# Antibody variants against the bacterial ferric uptake regulation protein

The ferric uptake regulation protein is a bacterial transcription factor that controls iron homeostasis. The site considered here combined helix, loop and strand surfaces and was rich in charged and polar side chains.

Target sequence: MKAKVSHDDRSSGHAHAQTPNLEHFRTVLHEHMLKRGLRTTDQRKLIVETFFHSPNHVSIEELLAEVRRQDPKVGYATVYRTLKLLTECGVAFERKFGDGLTRYELADEESHHDHLICVDCNKIIEFEEPKIEELQERVAARYGFVLKSHKHEMYGTCSECQAKARGSIRRTGN

Starting antibody Fv: VH: QVQLQESGPGLVKPSQTLSLTCSFSGFSLTDDNYIVGWIRQPSGKGLEWLAHISAFDFKYYNPSLKSRLTISKDTSKNQVSLKITSVTAADTAVYFCARAGRRGSHIGSWGQGTLVTVSS VL: DIQMTQSTSSLSASVGDRVTITCRASQSILNSLNWYQQKPGKAVKLLIYQASNLQSGVPSRFSGSGSGTDYTLTISSLQQEDFATYFCQQGSSFTMTFGQGTKLEIK

All structures and binding effects below were computed, so they are plausible estimates and not measurements. Numbering is sequential along each chain. Antibody residues are labelled heavy-chain or light-chain, and the residues they contact belong to the target.

## Heavy-chain G104E

Heavy-chain G104, in CDR-H3, had no consistent contact with the target. For G104E, the predicted outcome was a large loss of affinity relative to the starting design. The variant could not be placed reliably on the target, so contacts did not explain the loss.

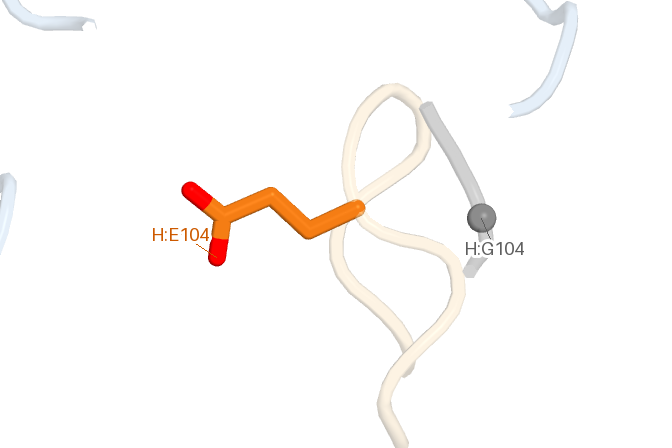
Heavy-chain G104E is shown with the old residue gray and the new one orange; target residues, blue in other close-ups, are too distant to be drawn. Throughout, dashed lines are the polar contacts of just the one model drawn; only those that persist from model to model count as bonds in the text.

## Heavy-chain S54L with light-chain S93V and F94R

Heavy-chain S54 rested against H53, light-chain S93 grazed P55, and light-chain F94 lay against target T50, S54, P55, V58 and E66. With the starting design as the point of comparison, the computed binding outcome was a large loss. No dependable pose emerged. Replacing a well-packed ring with a charge was a plausible cause, although no mutation was tested separately.

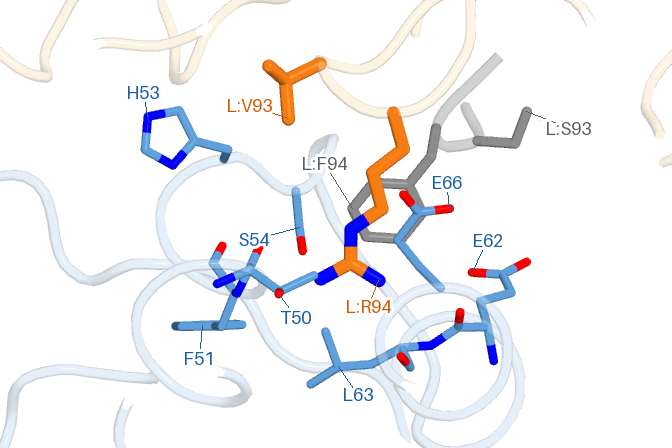
Light-chain F94R and S93V are shown with target T50, H53, S54, L63 and E66.

## Heavy-chain F56Y

Heavy-chain F56, in CDR-H2, packed against R26, E49 and H53. Predicted affinity after F56Y stood about level with that of the starting design. In a shifted pose, tyrosine hydrogen-bonded to R26 and lay against R26 and E49 but left H53, perhaps an even exchange.

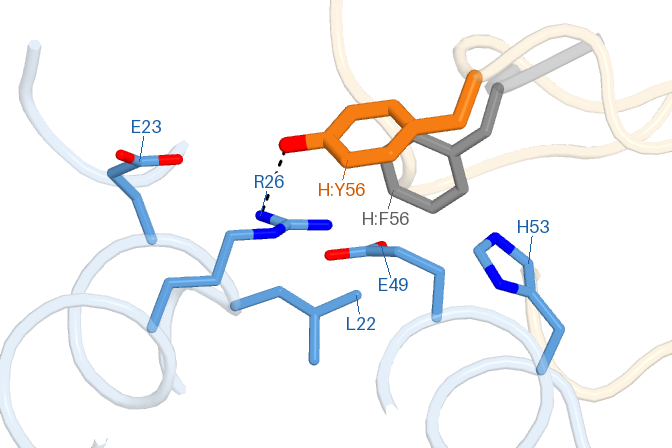
Heavy-chain F56Y is shown with target R26, E49 and H53.

## Heavy-chain F56W

The same ring beside R26, E49 and H53 was enlarged to tryptophan. In this variant, modelled recognition of the target was essentially unchanged, and the starting design was retained. The pose moved, and the indole packed against R26 alone, suggesting that aromatic contact with the other two had contributed little.

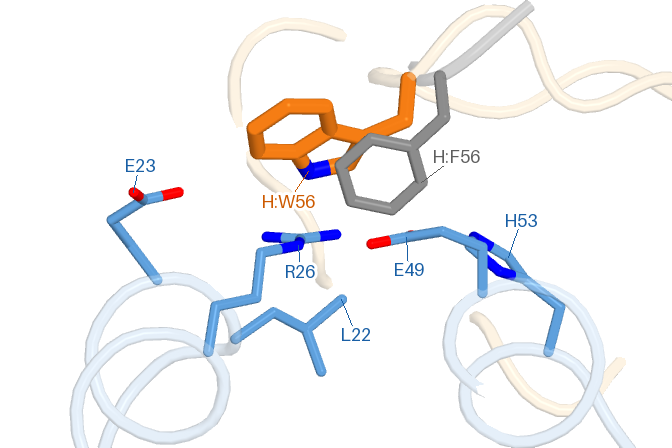
Heavy-chain F56W is shown with target R26, E49 and H53.

## Heavy-chain F56D

Here a short, acidic side chain replaced the ring that touched R26, E49 and H53. F56D was predicted to make the antibody a much tighter binder, and this variant became the best design so far.

The aspartate formed a salt bridge with R26 and a hydrogen bond with H53, despite the nearby negative charge of E49. As the pose adjusted, heavy-chain D32 gave up its own bridge to R26, gaining contact with N21 and a hydrogen bond to the L22 backbone. Heavy-chain P63 reached R69, while heavy-chain F58 left E49. A carboxylate probably suited the arginine and histidine better than any of the three rings, offering both opposite charge and strong hydrogen-bond acceptors.

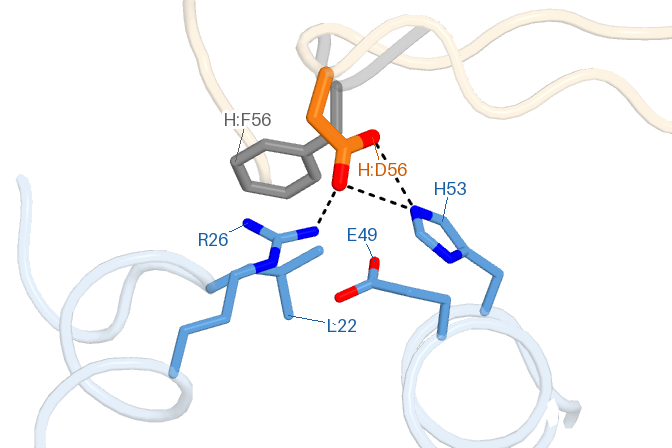
Heavy-chain F56D is shown with target L22, R26, E49 and H53.

## Heavy-chain D32K and N33Y with light-chain S93M

Heavy-chain D32, in CDR-H1, touched N21 and L22 and bonded to the L22 backbone. Heavy-chain N33 only brushed P20 and E110, as light-chain S93 did P55. The computed verdict on binding was a large loss against the best design so far. No reliable complex was obtained. The charge reversal may have disrupted the backbone bond, but its effect could not be separated from the others.

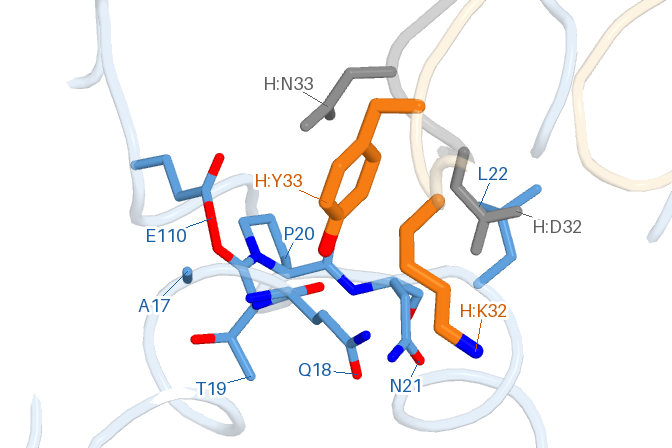
Heavy-chain N33Y and D32K are shown with target P20, N21, L22 and E110.

## Light-chain S92M

Light-chain S92, in CDR-L3, made marginal contact with P55 and N56. For S92M, the predicted outcome was no appreciable change in affinity, and serine was kept. Methionine merely skimmed target P55, E62 and R103, while a few heavy-chain contacts rearranged. The longer side chain apparently found no pocket to fill.

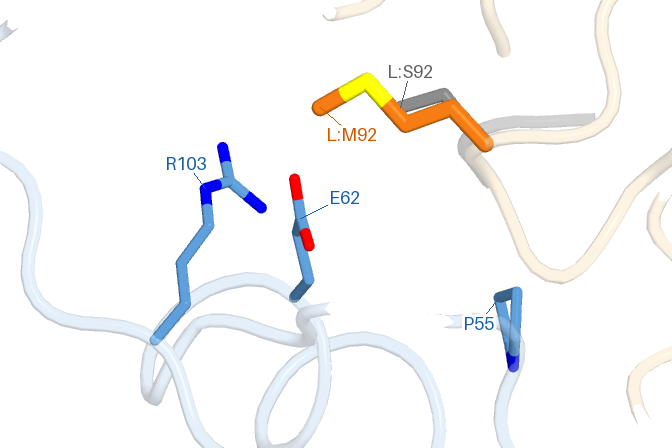
Light-chain S92M is shown with target P55, E62 and R103.

## Heavy-chain S105R

Heavy-chain S105, in CDR-H3, had no persistent partner on the target. Compared with the best design so far, the modelled binding outcome for S105R was a gain, and the mutation was carried forward.

Arginine hydrogen-bonded to the H53 backbone and lay against P55. In the shifted pose, heavy-chain R102 traded its salt bridge with D108 for a bond to the F52 backbone. Heavy-chain R103 lost a bond to the backbone of target S54 and formed a main-chain hydrogen bond with N56. The long donor side chain probably helped by spanning a gap that serine could not.

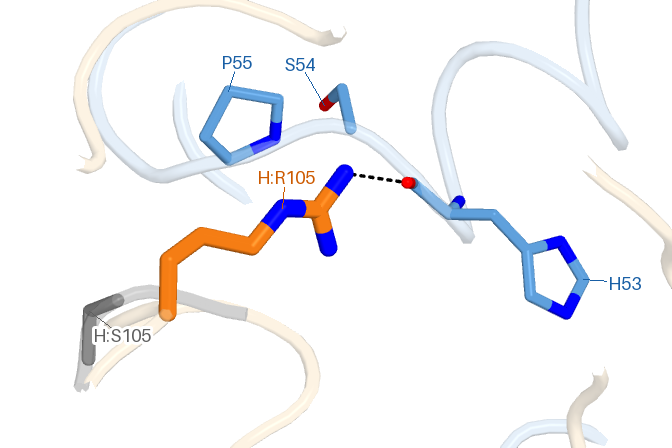
Heavy-chain S105R is shown with target H53, S54 and P55.

## Heavy-chain R103Y

Heavy-chain R103 formed salt bridges with E105 and D108 and hydrogen bonds with N56 and the L106 backbone. Expected affinity after R103Y stood far below that of the best design so far. The variant had no trustworthy pose. A neutral ring presumably could not replace a guanidinium group serving two acids and several hydrogen bonds.

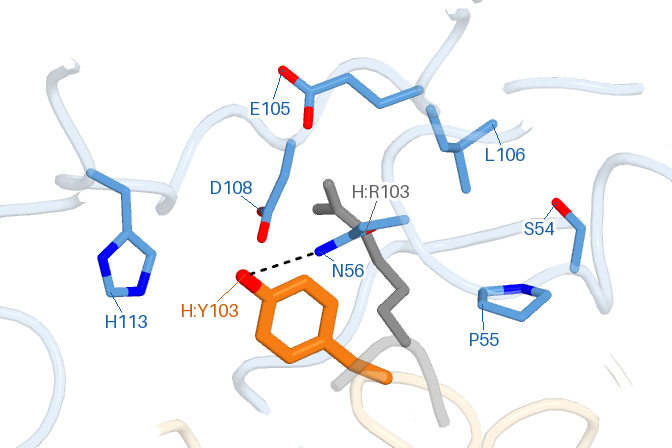
Heavy-chain R103Y is shown with target N56, E105, L106 and D108.

## Heavy-chain G104H

Heavy-chain G104 now lay just within reach of N56. In the G104H variant, predicted recognition of the target was poorer. Histidine packed against N56, and heavy-chain R103 gained a salt bridge with E110, so the contacts did not account for the decline.

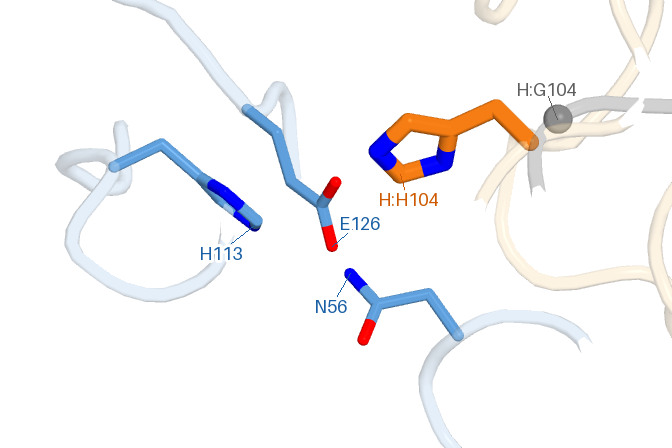
Heavy-chain G104H is shown with target N56, H113 and E126.

## Heavy-chain F58N

Heavy-chain F58, in CDR-H2, covered the helical residues E49, T50 and H53. F58N was expected to make the antibody a much looser binder than the best design so far. Asparagine scarcely reached E49 and H53, and the pose moved, separating heavy-chain P63 from R69 and breaking a backbone hydrogen bond from light-chain G66 to E160. The broad ring had likely helped seat the antibody on the helix.

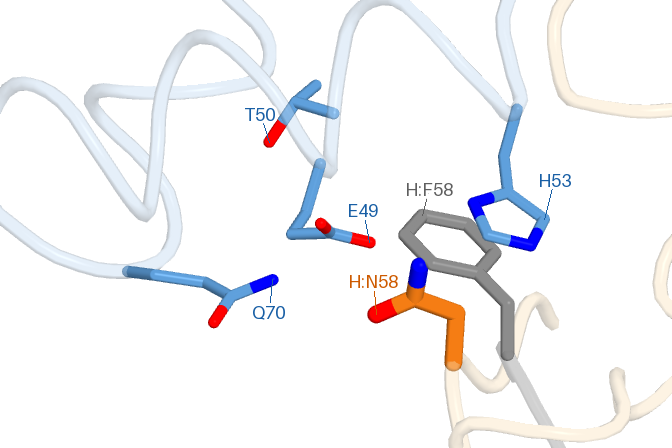
Heavy-chain F58N is shown with target E49, T50, H53 and Q70.

## Heavy-chain D32T and D56F with light-chain Y49W

Heavy-chain D32 engaged N21 and L22, heavy-chain D56 bonded to R26 and H53, and light-chain Y49, in the framework, touched A3. The prediction for binding was a large loss, with no well-defined complex. Restoring phenylalanine undid an earlier large gain and probably contributed, although the other two mutations may also have mattered.

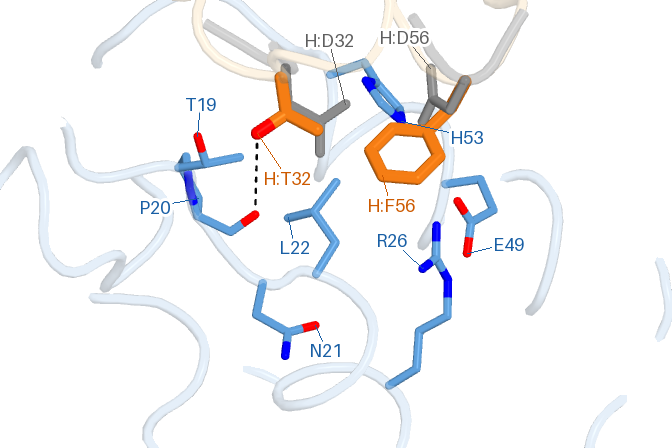
Heavy-chain D56F and D32T are shown with target N21, L22, R26, E49 and H53.

## Heavy-chain R102D and R105Q with light-chain Y49I

Heavy-chain R102 lay against L22 and H53 and bonded to the F52 backbone. Heavy-chain R105 engaged P55 and the H53 backbone, and light-chain Y49 touched A3. For this combination, the predicted outcome was a large loss of affinity.

Aspartate only grazed H16 and Q18, glutamine kept just the P55 contact, and isoleucine had no stable partner. The pose shifted, drawing heavy-chain D32 away from L22. Losing both arginines' bonds to the target backbone was a likely cause, though no single mutation could be blamed.

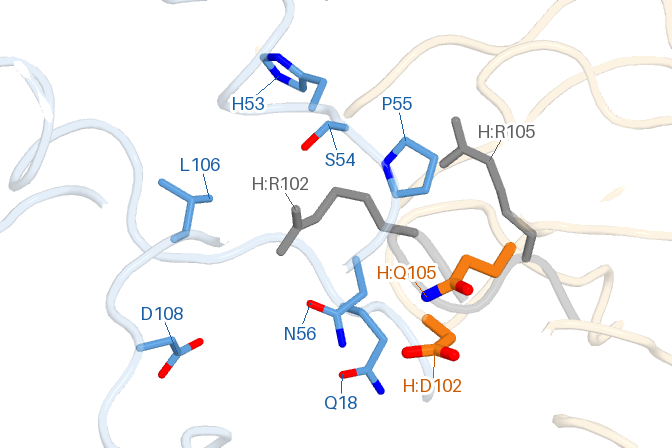
Heavy-chain R102D and R105Q are shown with target Q18, H53, P55 and D108.

## Heavy-chain D32R

Heavy-chain D32, which touched N21 and bonded to the L22 backbone, was now changed alone. Against the best design so far, the computed binding outcome was a loss.

Arginine packed against T19 and L22, bonded to the P20 backbone and formed a salt bridge with D108. However, in the altered pose heavy-chain R102 lost its L22 contact and F52 bond, and heavy-chain R103 lost its main-chain bond with N56. The new interactions seemingly came at the expense of more useful ones in CDR-H3.

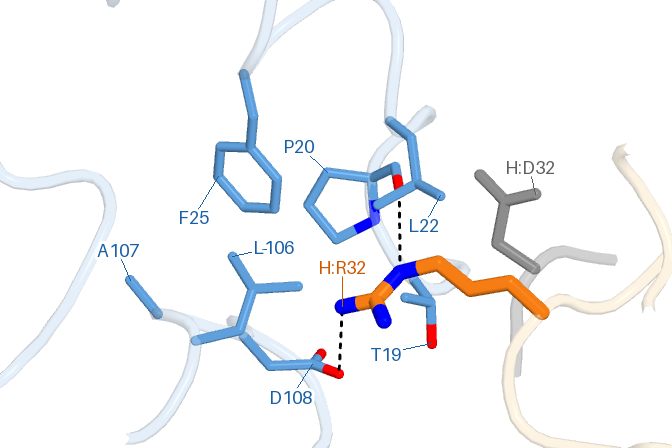
Heavy-chain D32R is shown with target T19, P20, L22 and D108.

## Heavy-chain Y60L and G104E with light-chain S93A

Heavy-chain Y60, in CDR-H2, rested on E66, while heavy-chain G104 and light-chain S93 lightly touched N56 and P55, respectively. Predicted affinity after these mutations stood above that of the best design so far, and all three were kept.

Each new residue retained its predecessor's contact. Light-chain F94 additionally reached L63, and heavy-chain R103 lost one hydrogen bond to N56. Better packing of that phenylalanine may have helped, but no mutation could be credited individually. Heavy-chain G104E alone had been very unfavorable in the starting design, so its effect apparently depended on the surrounding sequence.

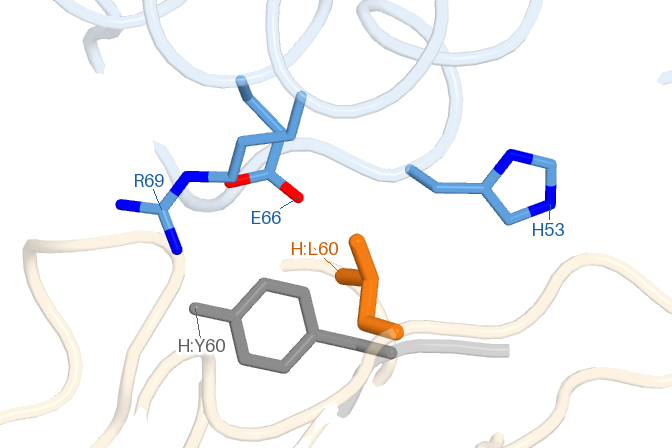
Heavy-chain Y60L is shown with target H53, E66 and R69.

## Heavy-chain S54G

Heavy-chain S54, in CDR-H2, now hydrogen-bonded to H53. In the S54G variant, modelled recognition was about the same, and serine was retained. The pose shifted and glycine made no lasting contact, suggesting that this bond was dispensable, perhaps because several other residues engaged H53.

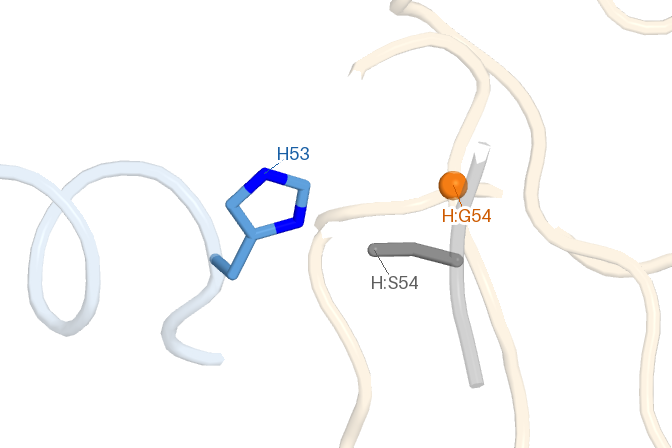
Heavy-chain S54G is shown with target H53.

## The resulting design and the target's preferences

The best design overall carried heavy-chain F56D, Y60L, G104E and S105R with light-chain S93A. It had a confidently modelled interface and was predicted to bind far better than the start.

Final sequence: VH: QVQLQESGPGLVKPSQTLSLTCSFSGFSLTDDNYIVGWIRQPSGKGLEWLAHISADDFKLYNPSLKSRLTISKDTSKNQVSLKITSVTAADTAVYFCARAGRRERHIGSWGQGTLVTVSS VL: DIQMTQSTSSLSASVGDRVTITCRASQSILNSLNWYQQKPGKAVKLLIYQASNLQSGVPSRFSGSGSGTDYTLTISSLQQEDFATYFCQQGSAFTMTFGQGTKLEIK

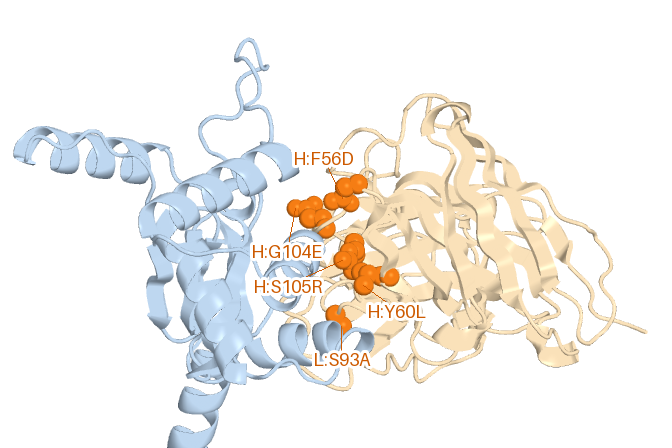
The final complex is shown with the target pale blue, the antibody pale orange and the side chains that differ from the start as orange spheres.

The predictions favored polar complementarity around target R26 and H53. Aspartate at heavy-chain position 56 engaged both and outperformed every aromatic residue tried. They also favored arginine at heavy-chain 103, facing N56 and D108, and at heavy-chain 105 and probably 102, reaching the target backbone at H53 and F52. Aromatic packing appeared valuable at heavy-chain 58 and, on less direct evidence, at light-chain 94.

The predictions argued against replacing those rings with polar side chains, removing the CDR-H3 arginines, or exchanging heavy-chain D32 for a basic residue. Heavy-chain 104 called for caution, since glutamate was accommodated only alongside other mutations, whereas heavy-chain 54 and light-chain 92 tolerated the changes tried. Extra contacts alone did not ensure better predicted binding, particularly when they displaced CDR-H3 from the target backbone.